# Reading a nanobody interface with serine O-acetyltransferase

The target is serine O-acetyltransferase from the Terrabacteria group: MDKKTLKEVLAMERKLYGVGRTSDYVKKKVLLDHDYLLYNYMKQLRKVEYYCDKNKLLFEFYQRRKNKLGAKLGITIWHNCTAEGLRIWHYGSVVVNGHAKVGKNCQLHGENCIGNKGSFDQAAPVIGDNVDIGIGAKVIGDIYIANNVKIGANAVVTKSCYKEGATLVGIPAREI

The starting binder is a nanobody, numbered sequentially rather than by an antibody scheme: EVQLVESGGGLVQAGGSLRLSCVASGITGILTHWAWYRQPPGNERDWVATIHGSLIEYADSVKGRFTVSRDNAKNTLYLQMNSLEPEDTATYYCWDIRLIIWGQGTLVTVSS

Predicted complex (target, then binder):
């Protein structure tokens, strides 16, 4: 990721979180609004991703900031696991494993886990673009989720879905 | 740098057979999640088949006609296509799910 790309991602995500205008950003920052806090988490995450191969001190600085805010929000997302345009709608427990891959413009509605089965191979889900992950949903294991899939609230997805645009619901999740 | 290279495409008559190959290079291990996709002319890319460890899954449109296999010593994924139909005409792509890399594609044309 170069500096131009970092600036573009931060600007796009700022708009995505409803804090694109300076007046909205400042007002929501003063009020500690949830959209400001979630964008601020994403900002730290993207800064970590930028500096991780460029500057050890700045990497550690932003990593500490990300971890501090993450502890408050219940969010644990490793760097280099999520493409641009990730929209987290609600804080609370949100976990994305370090071996997961999450495509562009995905949505996490809160209380989500994208993780491995705890095996030593550490394989975690590969999620395509534009996947909408409902509140409370879990995506677990060495599995693939195709582009444009919608995952219902509280669904537990443990099998791959190769059909773009499918809707998955239930425990365990099934296509409907 | 990891690369996937497809080969074996060509022109074939309906009812005929082709075997596609996908060779992986630049890897340090065995690829465990491989897939075949195809893109018909002017259409969206369709999933064809996946091999994941010992699990093999097929799209309904190709079940019973297509067979996926692999040779780990050669880092090669195969797609045996039998009883080909004109609707099987497409550019066929090999894809590694974990690495999120595509090959360049190989064209299959099935004439009536």
């Amino acid at each position: 990721m170069d500096k131009k790309t970092l600036k573009e991602v931060l600007a796009m995500e700022r708009k995505l979180y409803g804090v694109g205008r300076t007046s909205d950003y400042v007002k929501k920052k003063v009020l500690l609004d949830h959209d400001y806090l979630l964008y601020n988490y994403m900002k730290q995450l993207r800064k970590v991703e930028y500096y991780c191969d460029k500057n050890k001190l700045l990497f550690e600085f932003y990593q500490r900031r990300k971890n501090k805010l993450g502890a408050k929000l219940g969010i644990t997302i490793w760097h280099n696991c999520t493409a641009e345009g990730l929209r987290i709608w609600h804080y609370g427990s949100v976990v994305v494993n370090g071996h997961a891959k999450v495509g562009k413009n995905c949505q996490l509605h809160g209380e989500n886990c994208i993780g491995n089965k705890g095996s030593f191979d550490q394989a975690a889900p590969v999620i395509g673009d534009n996947v909408d992950i409902g509140i409370g949903a879990k995506v677990i294991g060495d599995i693939y989720i195709a582009n444009n899939v919608k995952i219902g609230a509280n669904a537990v997805v443990t099998k791959s879905c190769y059909k773009e645009g499918a809707t998955l619901v239930g425990i365990p999740a099934r296509e409907i | 740098e990891v690369q996937l290279v497809e080969s074996g495409g060509g022109l074939v008559q309906a009812g005929g057979s082709l075997r596609l190959s996908c060779v992986a290079s630049g890897i340090t291990g065995i690829l465990t999640h491989w897939a075949w996709y195809r893109q018909p002319p002017g259409n969206e890319r369709d999933w064809v088949a996946t091999i994941h460890g010992s699990l093999i899954e097929y799209a309904d449109s190709v079940k019973g006609r297509f067979t996926v296999s692999r040779d780990n010593a050669k880092n090669t994924l195969y797609l045996q296509m039998n009883s080909l139909e004109p609707e099987d005409t497409a550019t066929y792509y090999c894809w590694d799910i974990r690495l999120i890399i595509w090959g360049q594609g190989t064209l299959v044309t099935v004439s009536s």

Every structure and binding outcome here is a computer prediction, not a measurement.

## 1. Leu31 and Trp34

What happens with proline in place of Leu31 and glutamine in place of Trp34, when neither of these binder CDR1 residues steadily touches the target?

Predicted binding is stronger, and both edits carry forward. The new residues make no steady contact either, but binder His33 now rests against target Tyr162, and binder Tyr37 hydrogen-bonds to that tyrosine's backbone. One or both edits may help by repositioning their neighbours.

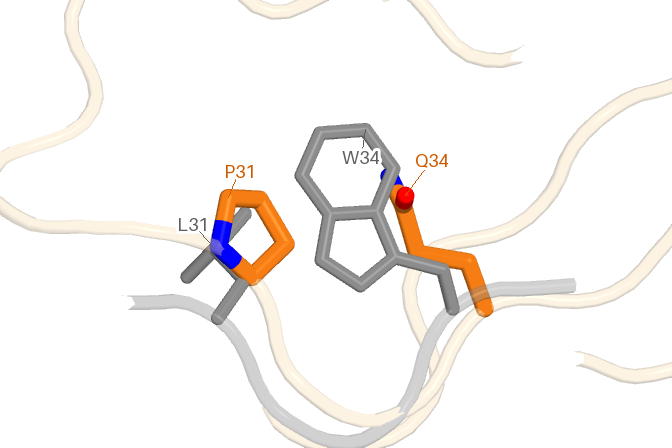
Proline in place of Leu31 and glutamine in place of Trp34, with old side chains gray and new ones orange; target residues, blue in other close-ups, are too distant to appear. The close-ups each come from a single predicted structure, whose polar contacts are dashed; the text follows the consensus of the predictions, so the two can differ.

## 2. Ile97

In CDR3 of the best design so far, Ile97 lies against target Val126, Tyr144 and Tyr162. What comes of valine in place of Ile97, one carbon smaller?

The predicted gain is large, and the edit is kept. Val97 still meets Val126 and Tyr144 but no longer reaches Tyr162, while binder Tyr37 gains contact with target Glu164. The shorter nonpolar side chain probably lets the surrounding surfaces fit together better.

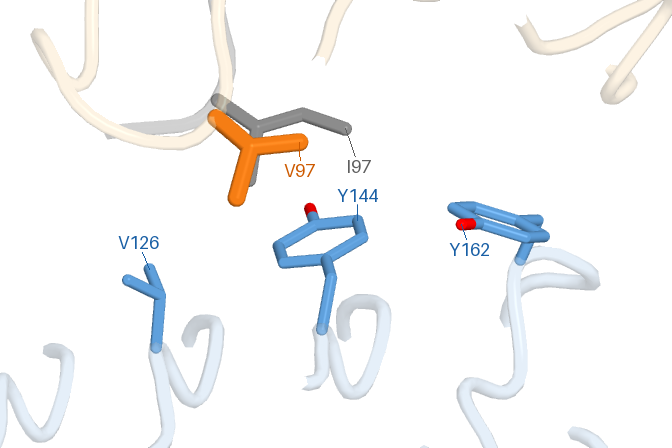
Valine in place of Ile97, beside target Val126, Tyr144 and Tyr162.

## 3. Thr32 and His33

Binder Thr32 has no steady partner, while His33 leans on target Tyr162 and hydrogen-bonds to it. How do isoleucine in place of Thr32 and phenylalanine in place of His33 fare?

The pair is predicted to be very damaging and is dropped. No reliable bound arrangement emerges. Phenylalanine cannot make histidine's hydrogen bond, which may matter, though either edit could be responsible.

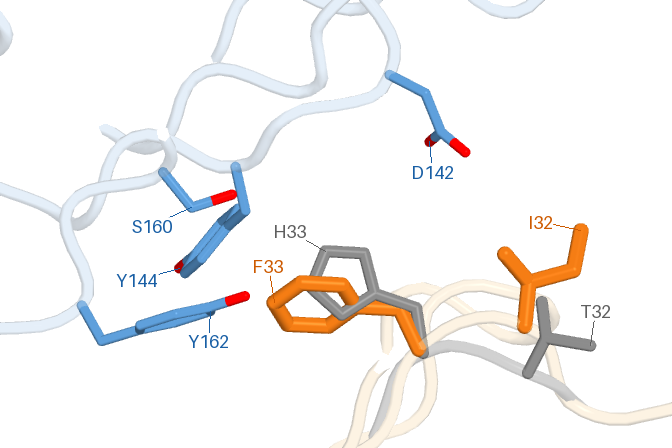
Isoleucine in place of Thr32 and phenylalanine in place of His33, overlaid on the earlier pose near target Asp142 and Tyr162.

## 4. His33 and Arg98

Binder His33 hydrogen-bonds to target Tyr162, and Arg98 to the backbone of target Ala124. What if phenylalanine in place of His33 comes with glycine in place of Arg98?

Predicted binding is much weaker, so neither edit stays. Phe33 touches target Ile143, Tyr144 and Tyr162, and Gly98 has no steady partner. Binder Glu57 and Trp95 gain hydrogen bonds to Tyr162 and Tyr144, respectively. These apparently cannot offset the lost bonds, or perhaps a loop loosened by glycine.

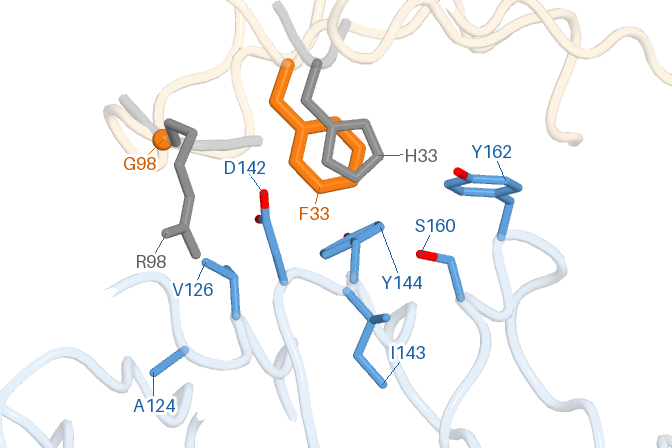
Phenylalanine in place of His33 and glycine in place of Arg98, near target Ala124, Ile143, Tyr144 and Tyr162.

## 5. Val97

Binder Val97 sits against target Val126 and Tyr144. What does glutamine in place of Val97 do?

It brings a large predicted loss, and valine stays. The binder cannot be placed with confidence. A longer, polar side chain plausibly suits this greasy patch poorly, since burying an amide costs its hydrogen bonds to water.

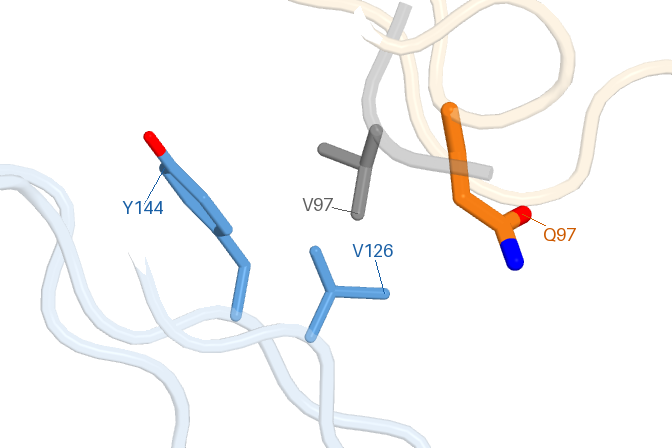
Glutamine in place of Val97, overlaid on the earlier pose beside target Val126 and Tyr144.

## 6. Val97

How about leucine in place of Val97, offering a different hydrocarbon where the binder meets target Val126 and Tyr144?

Predicted binding is far weaker than for the best design so far, and the edit is discarded. The bound position is uncertain. Since valine also outperforms isoleucine, size and shape seem to matter beyond being nonpolar.

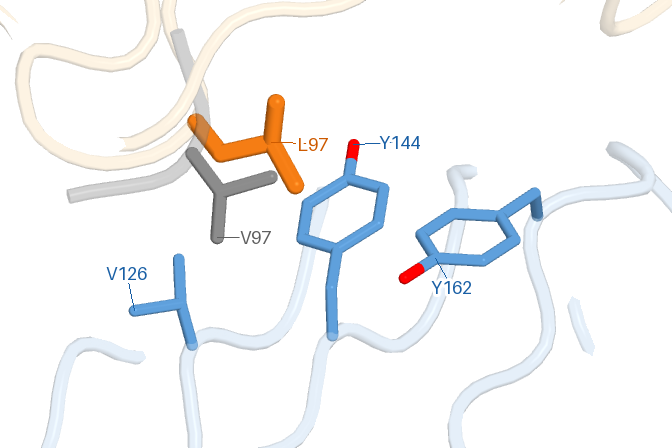
Leucine in place of Val97, with target Val126, Tyr144 and Tyr162.

## 7. His52

In the binder's CDR2, His52 presses against target Asp142 and hydrogen-bonds to it. What follows from tryptophan in place of His52?

The edit is predicted to be highly damaging and is set aside. There is no dependable model of the complex. Tryptophan can donate a hydrogen bond, but its larger ring system may not fit in an orientation that reaches the carboxylate.

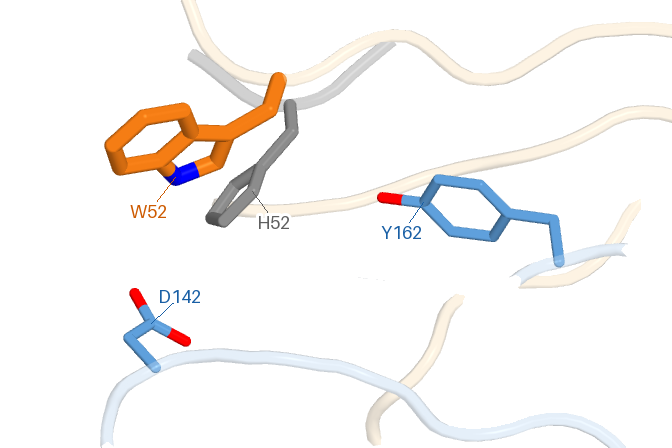
Tryptophan in place of His52, overlaid on the earlier pose near target Asp142 and Tyr162.

## 8. His52

And what of leucine in place of His52, at the same contact with target Asp142?

The predicted loss is again large, so histidine remains. The binder's placement is unresolved. Leucine is nearer histidine's size but offers the carboxylate no hydrogen bond, suggesting that this site needs polarity as well as fit.

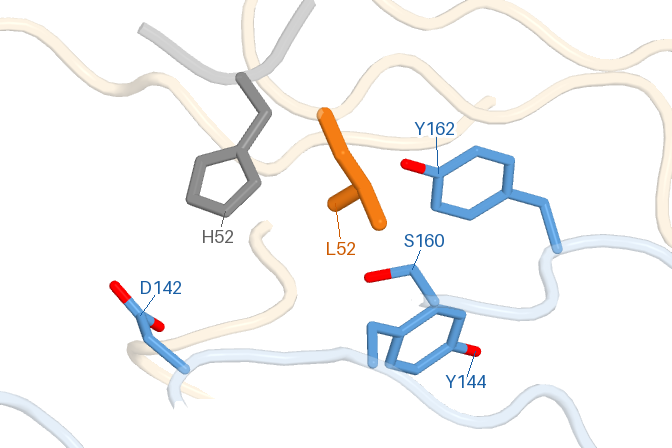
Leucine in place of His52, among target Asp142, Tyr144, Ser160 and Tyr162.

## 9. His52 and Ile100

Binder His52 engages target Asp142, while Ile100 in CDR3 lies against target Lys101 and Val126. Where do threonine in place of His52 and phenylalanine in place of Ile100 lead?

Predicted binding is much weaker, and both are dropped. No trustworthy contacts can be read. Threonine may be too short to reach Asp142, or phenylalanine too bulky, but this design cannot separate the two.

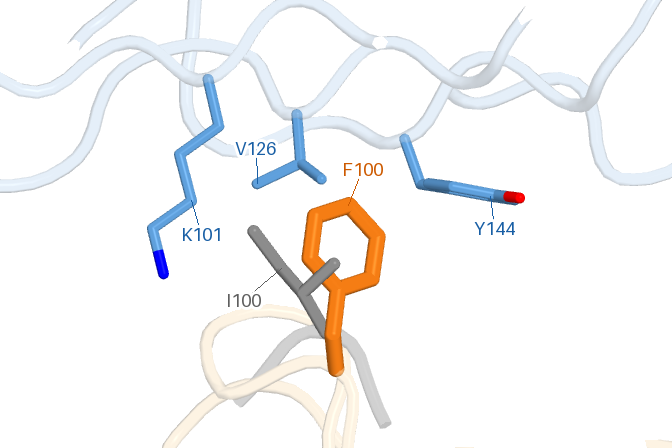
Phenylalanine in place of Ile100, beside target Lys101, Val126 and Tyr144.

## 10. Glu57

Binder Glu57, in CDR2, only grazes target Tyr162. What is the effect of methionine in place of Glu57?

It is predicted to be tolerated, with essentially no change, and the best design so far keeps glutamate. Methionine brushes Tyr162 just as lightly, so the charge at this peripheral position probably contributes little.

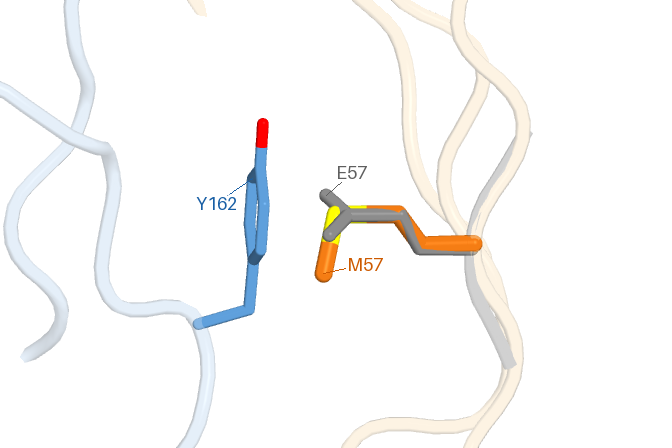
Methionine in place of Glu57, near target Tyr162.

## 11. Thr50 and Val97

Binder Thr50, in CDR2, touches target Tyr162, and Val97 touches target Val126 and Tyr144. How does a design fare with isoleucine in place of Thr50 and methionine in place of Val97?

It suffers a large predicted loss and is not kept. Its binding geometry is unclear. Both edits enlarge side chains already in contact, so crowding at either is plausible.

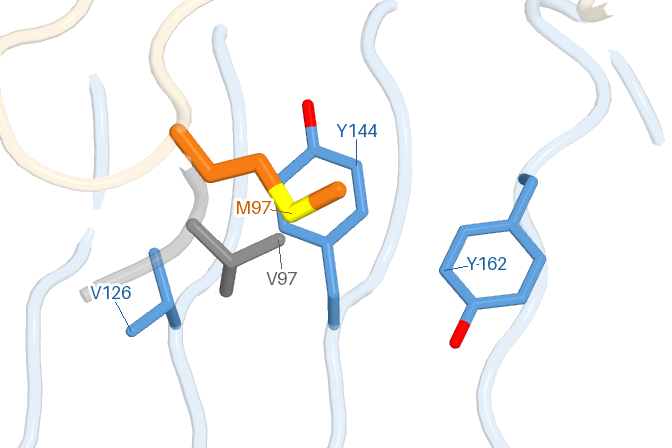
Methionine in place of Val97, with target Val126, Tyr144 and Tyr162.

## 12. Val97 and Ile100

Binder Val97 and Ile100 share target Val126, and also touch target Tyr144 and Lys101, respectively. What about leucine in place of Val97 together with leucine in place of Ile100?

The pair is predicted to be severely damaging and is discarded. Leu100 keeps its partners, but Leu97 loses Val126. Binder His33 lets go of target Tyr162, and Arg98 loses its bond to target Ala124. New hydrogen bonds join binder Glu57 to Tyr162, Trp95 to Tyr144, and the Arg98 backbone to Lys101. The interface seems to shift into a poorer fit, and design 6 suggests that Leu97 alone could explain the loss.

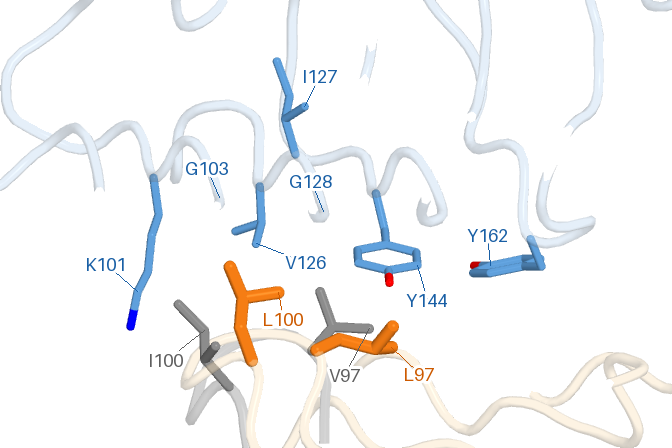
Leucine in place of both Val97 and Ile100, near target Lys101, Val126, Tyr144 and Tyr162.

## 13. His33 and Ile100

Binder His33 hydrogen-bonds to target Tyr162, and Ile100 rests on target Lys101 and Val126. What results from valine in place of His33 and glutamine in place of Ile100?

Predicted binding is far weaker, and neither edit carries forward. No convincing complex emerges. The cause could be removing histidine's hydrogen-bonding ring, making a nonpolar contact polar, or both.

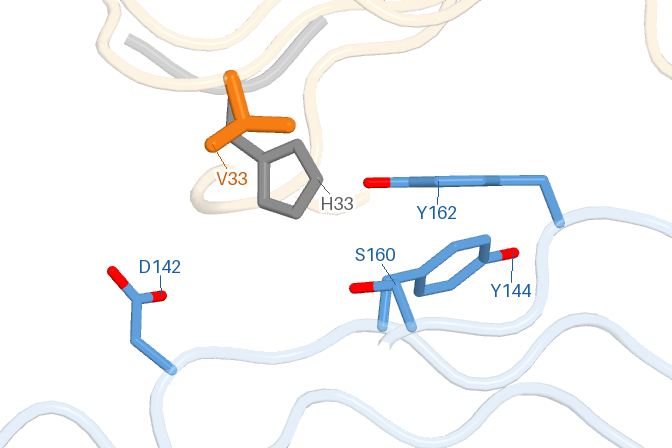
Valine in place of His33, overlaid on the earlier pose near target Asp142, Tyr144 and Tyr162.

## 14. Val97 and Arg98

Binder Val97 meets target Val126 and Tyr144, while Arg98 bonds to the backbone of target Ala124. What do threonine in place of Val97 and glutamine in place of Arg98 bring?

They bring a large predicted loss and are dropped. The binder's position is left in doubt. Threonine keeps valine's shape but adds a hydroxyl at a nonpolar patch, and glutamine removes a positive charge near target Asp142. Either might be costly.

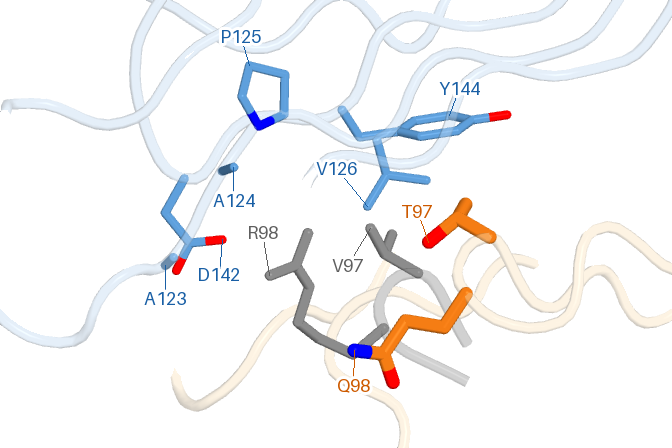
Threonine in place of Val97 and glutamine in place of Arg98, near target Ala124, Val126, Asp142 and Tyr144.

## 15. Thr32 and Arg98

Binder Thr32 lacks a steady contact, and Arg98 bonds to the target backbone at Ala124. How do aspartate in place of Thr32 and lysine in place of Arg98 fare?

The pair is predicted to be advantageous and gives the best design so far. Lys98 forms a salt bridge with target Asp142, replacing the backbone bond. Asp32 also lies near Asp142, where like charges should repel. The salt bridge may outweigh that cost, although neither edit is tested alone.

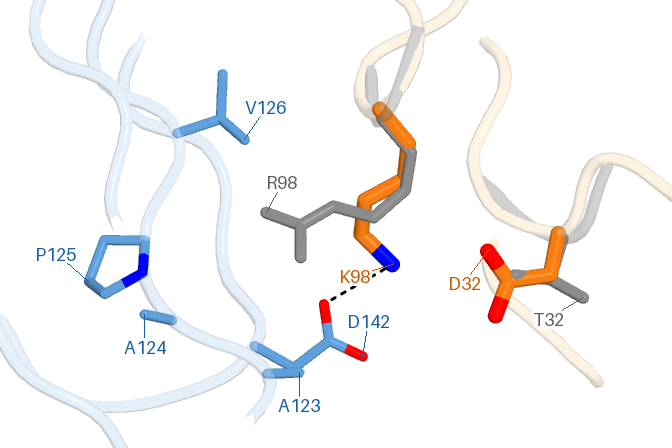
Aspartate in place of Thr32 and lysine in place of Arg98, near target Ala124, Val126 and Asp142.

## 16. Thr50 and Val97

Binder Thr50 contacts target Tyr162, and Val97 contacts target Val126 and Tyr144. What happens with asparagine in place of Thr50 and phenylalanine in place of Val97?

Predicted binding is much weaker, and both are discarded. The complex cannot be modelled reliably. An oversized residue at 97 would fit the earlier pattern, though Asn50 may contribute.

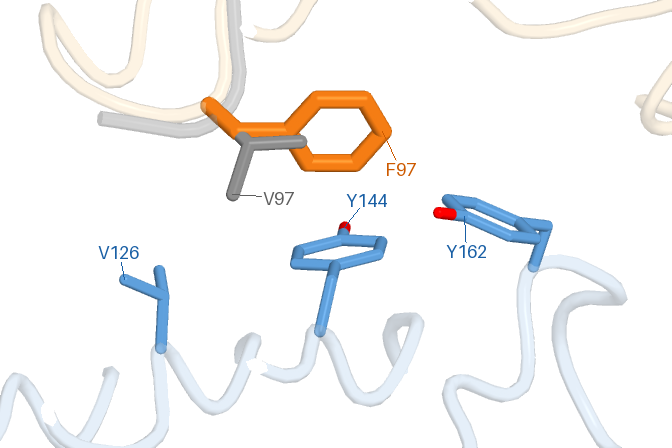
Phenylalanine in place of Val97, beside target Val126, Tyr144 and Tyr162.

## What the target wants

Design 15 is the best overall, with far stronger predicted binding than the start. It carries Pro31, Asp32, Gln34, Val97 and Lys98: EVQLVESGGGLVQAGGSLRLSCVASGITGIPDHQAWYRQPPGNERDWVATIHGSLIEYADSVKGRFTVSRDNAKNTLYLQMNSLEPEDTATYYCWDVKLIIWGQGTLVTVSS

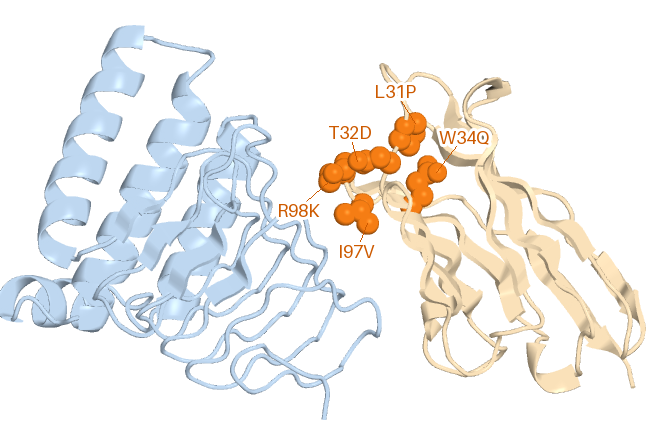
The whole final complex, with the target pale blue, the binder pale orange and side chains that differ from the start as orange spheres.

The predictions favor nonpolar CDR3 contacts: a compact valine at binder position 97 against target Val126 and Tyr144, Trp95 against Tyr144, and Ile100 against target Lys101 and Val126. At target Asp142, they favor a hydrogen bond from binder His52 and, apparently, a positive charge from Lys98.

Target Tyr162 is surrounded by binder His33, Tyr37, Trp47 and Thr50, with His33 and Tyr37 supplying hydrogen bonds. The framework extends this contact: Trp47 meets target Lys163, Tyr37 touches target Glu164, and binder Arg45 forms a salt bridge with that glutamate.

The predictions argue most clearly against larger side chains at binder position 97 and bulky or nonpolar replacements for His52. Replacing His33, Thr50 or Ile100, or removing the charge at 98, also looks risky, though that evidence comes only from paired edits. Position 57 appears more permissive, and CDR1 residues that make no contact themselves may still help position those that do.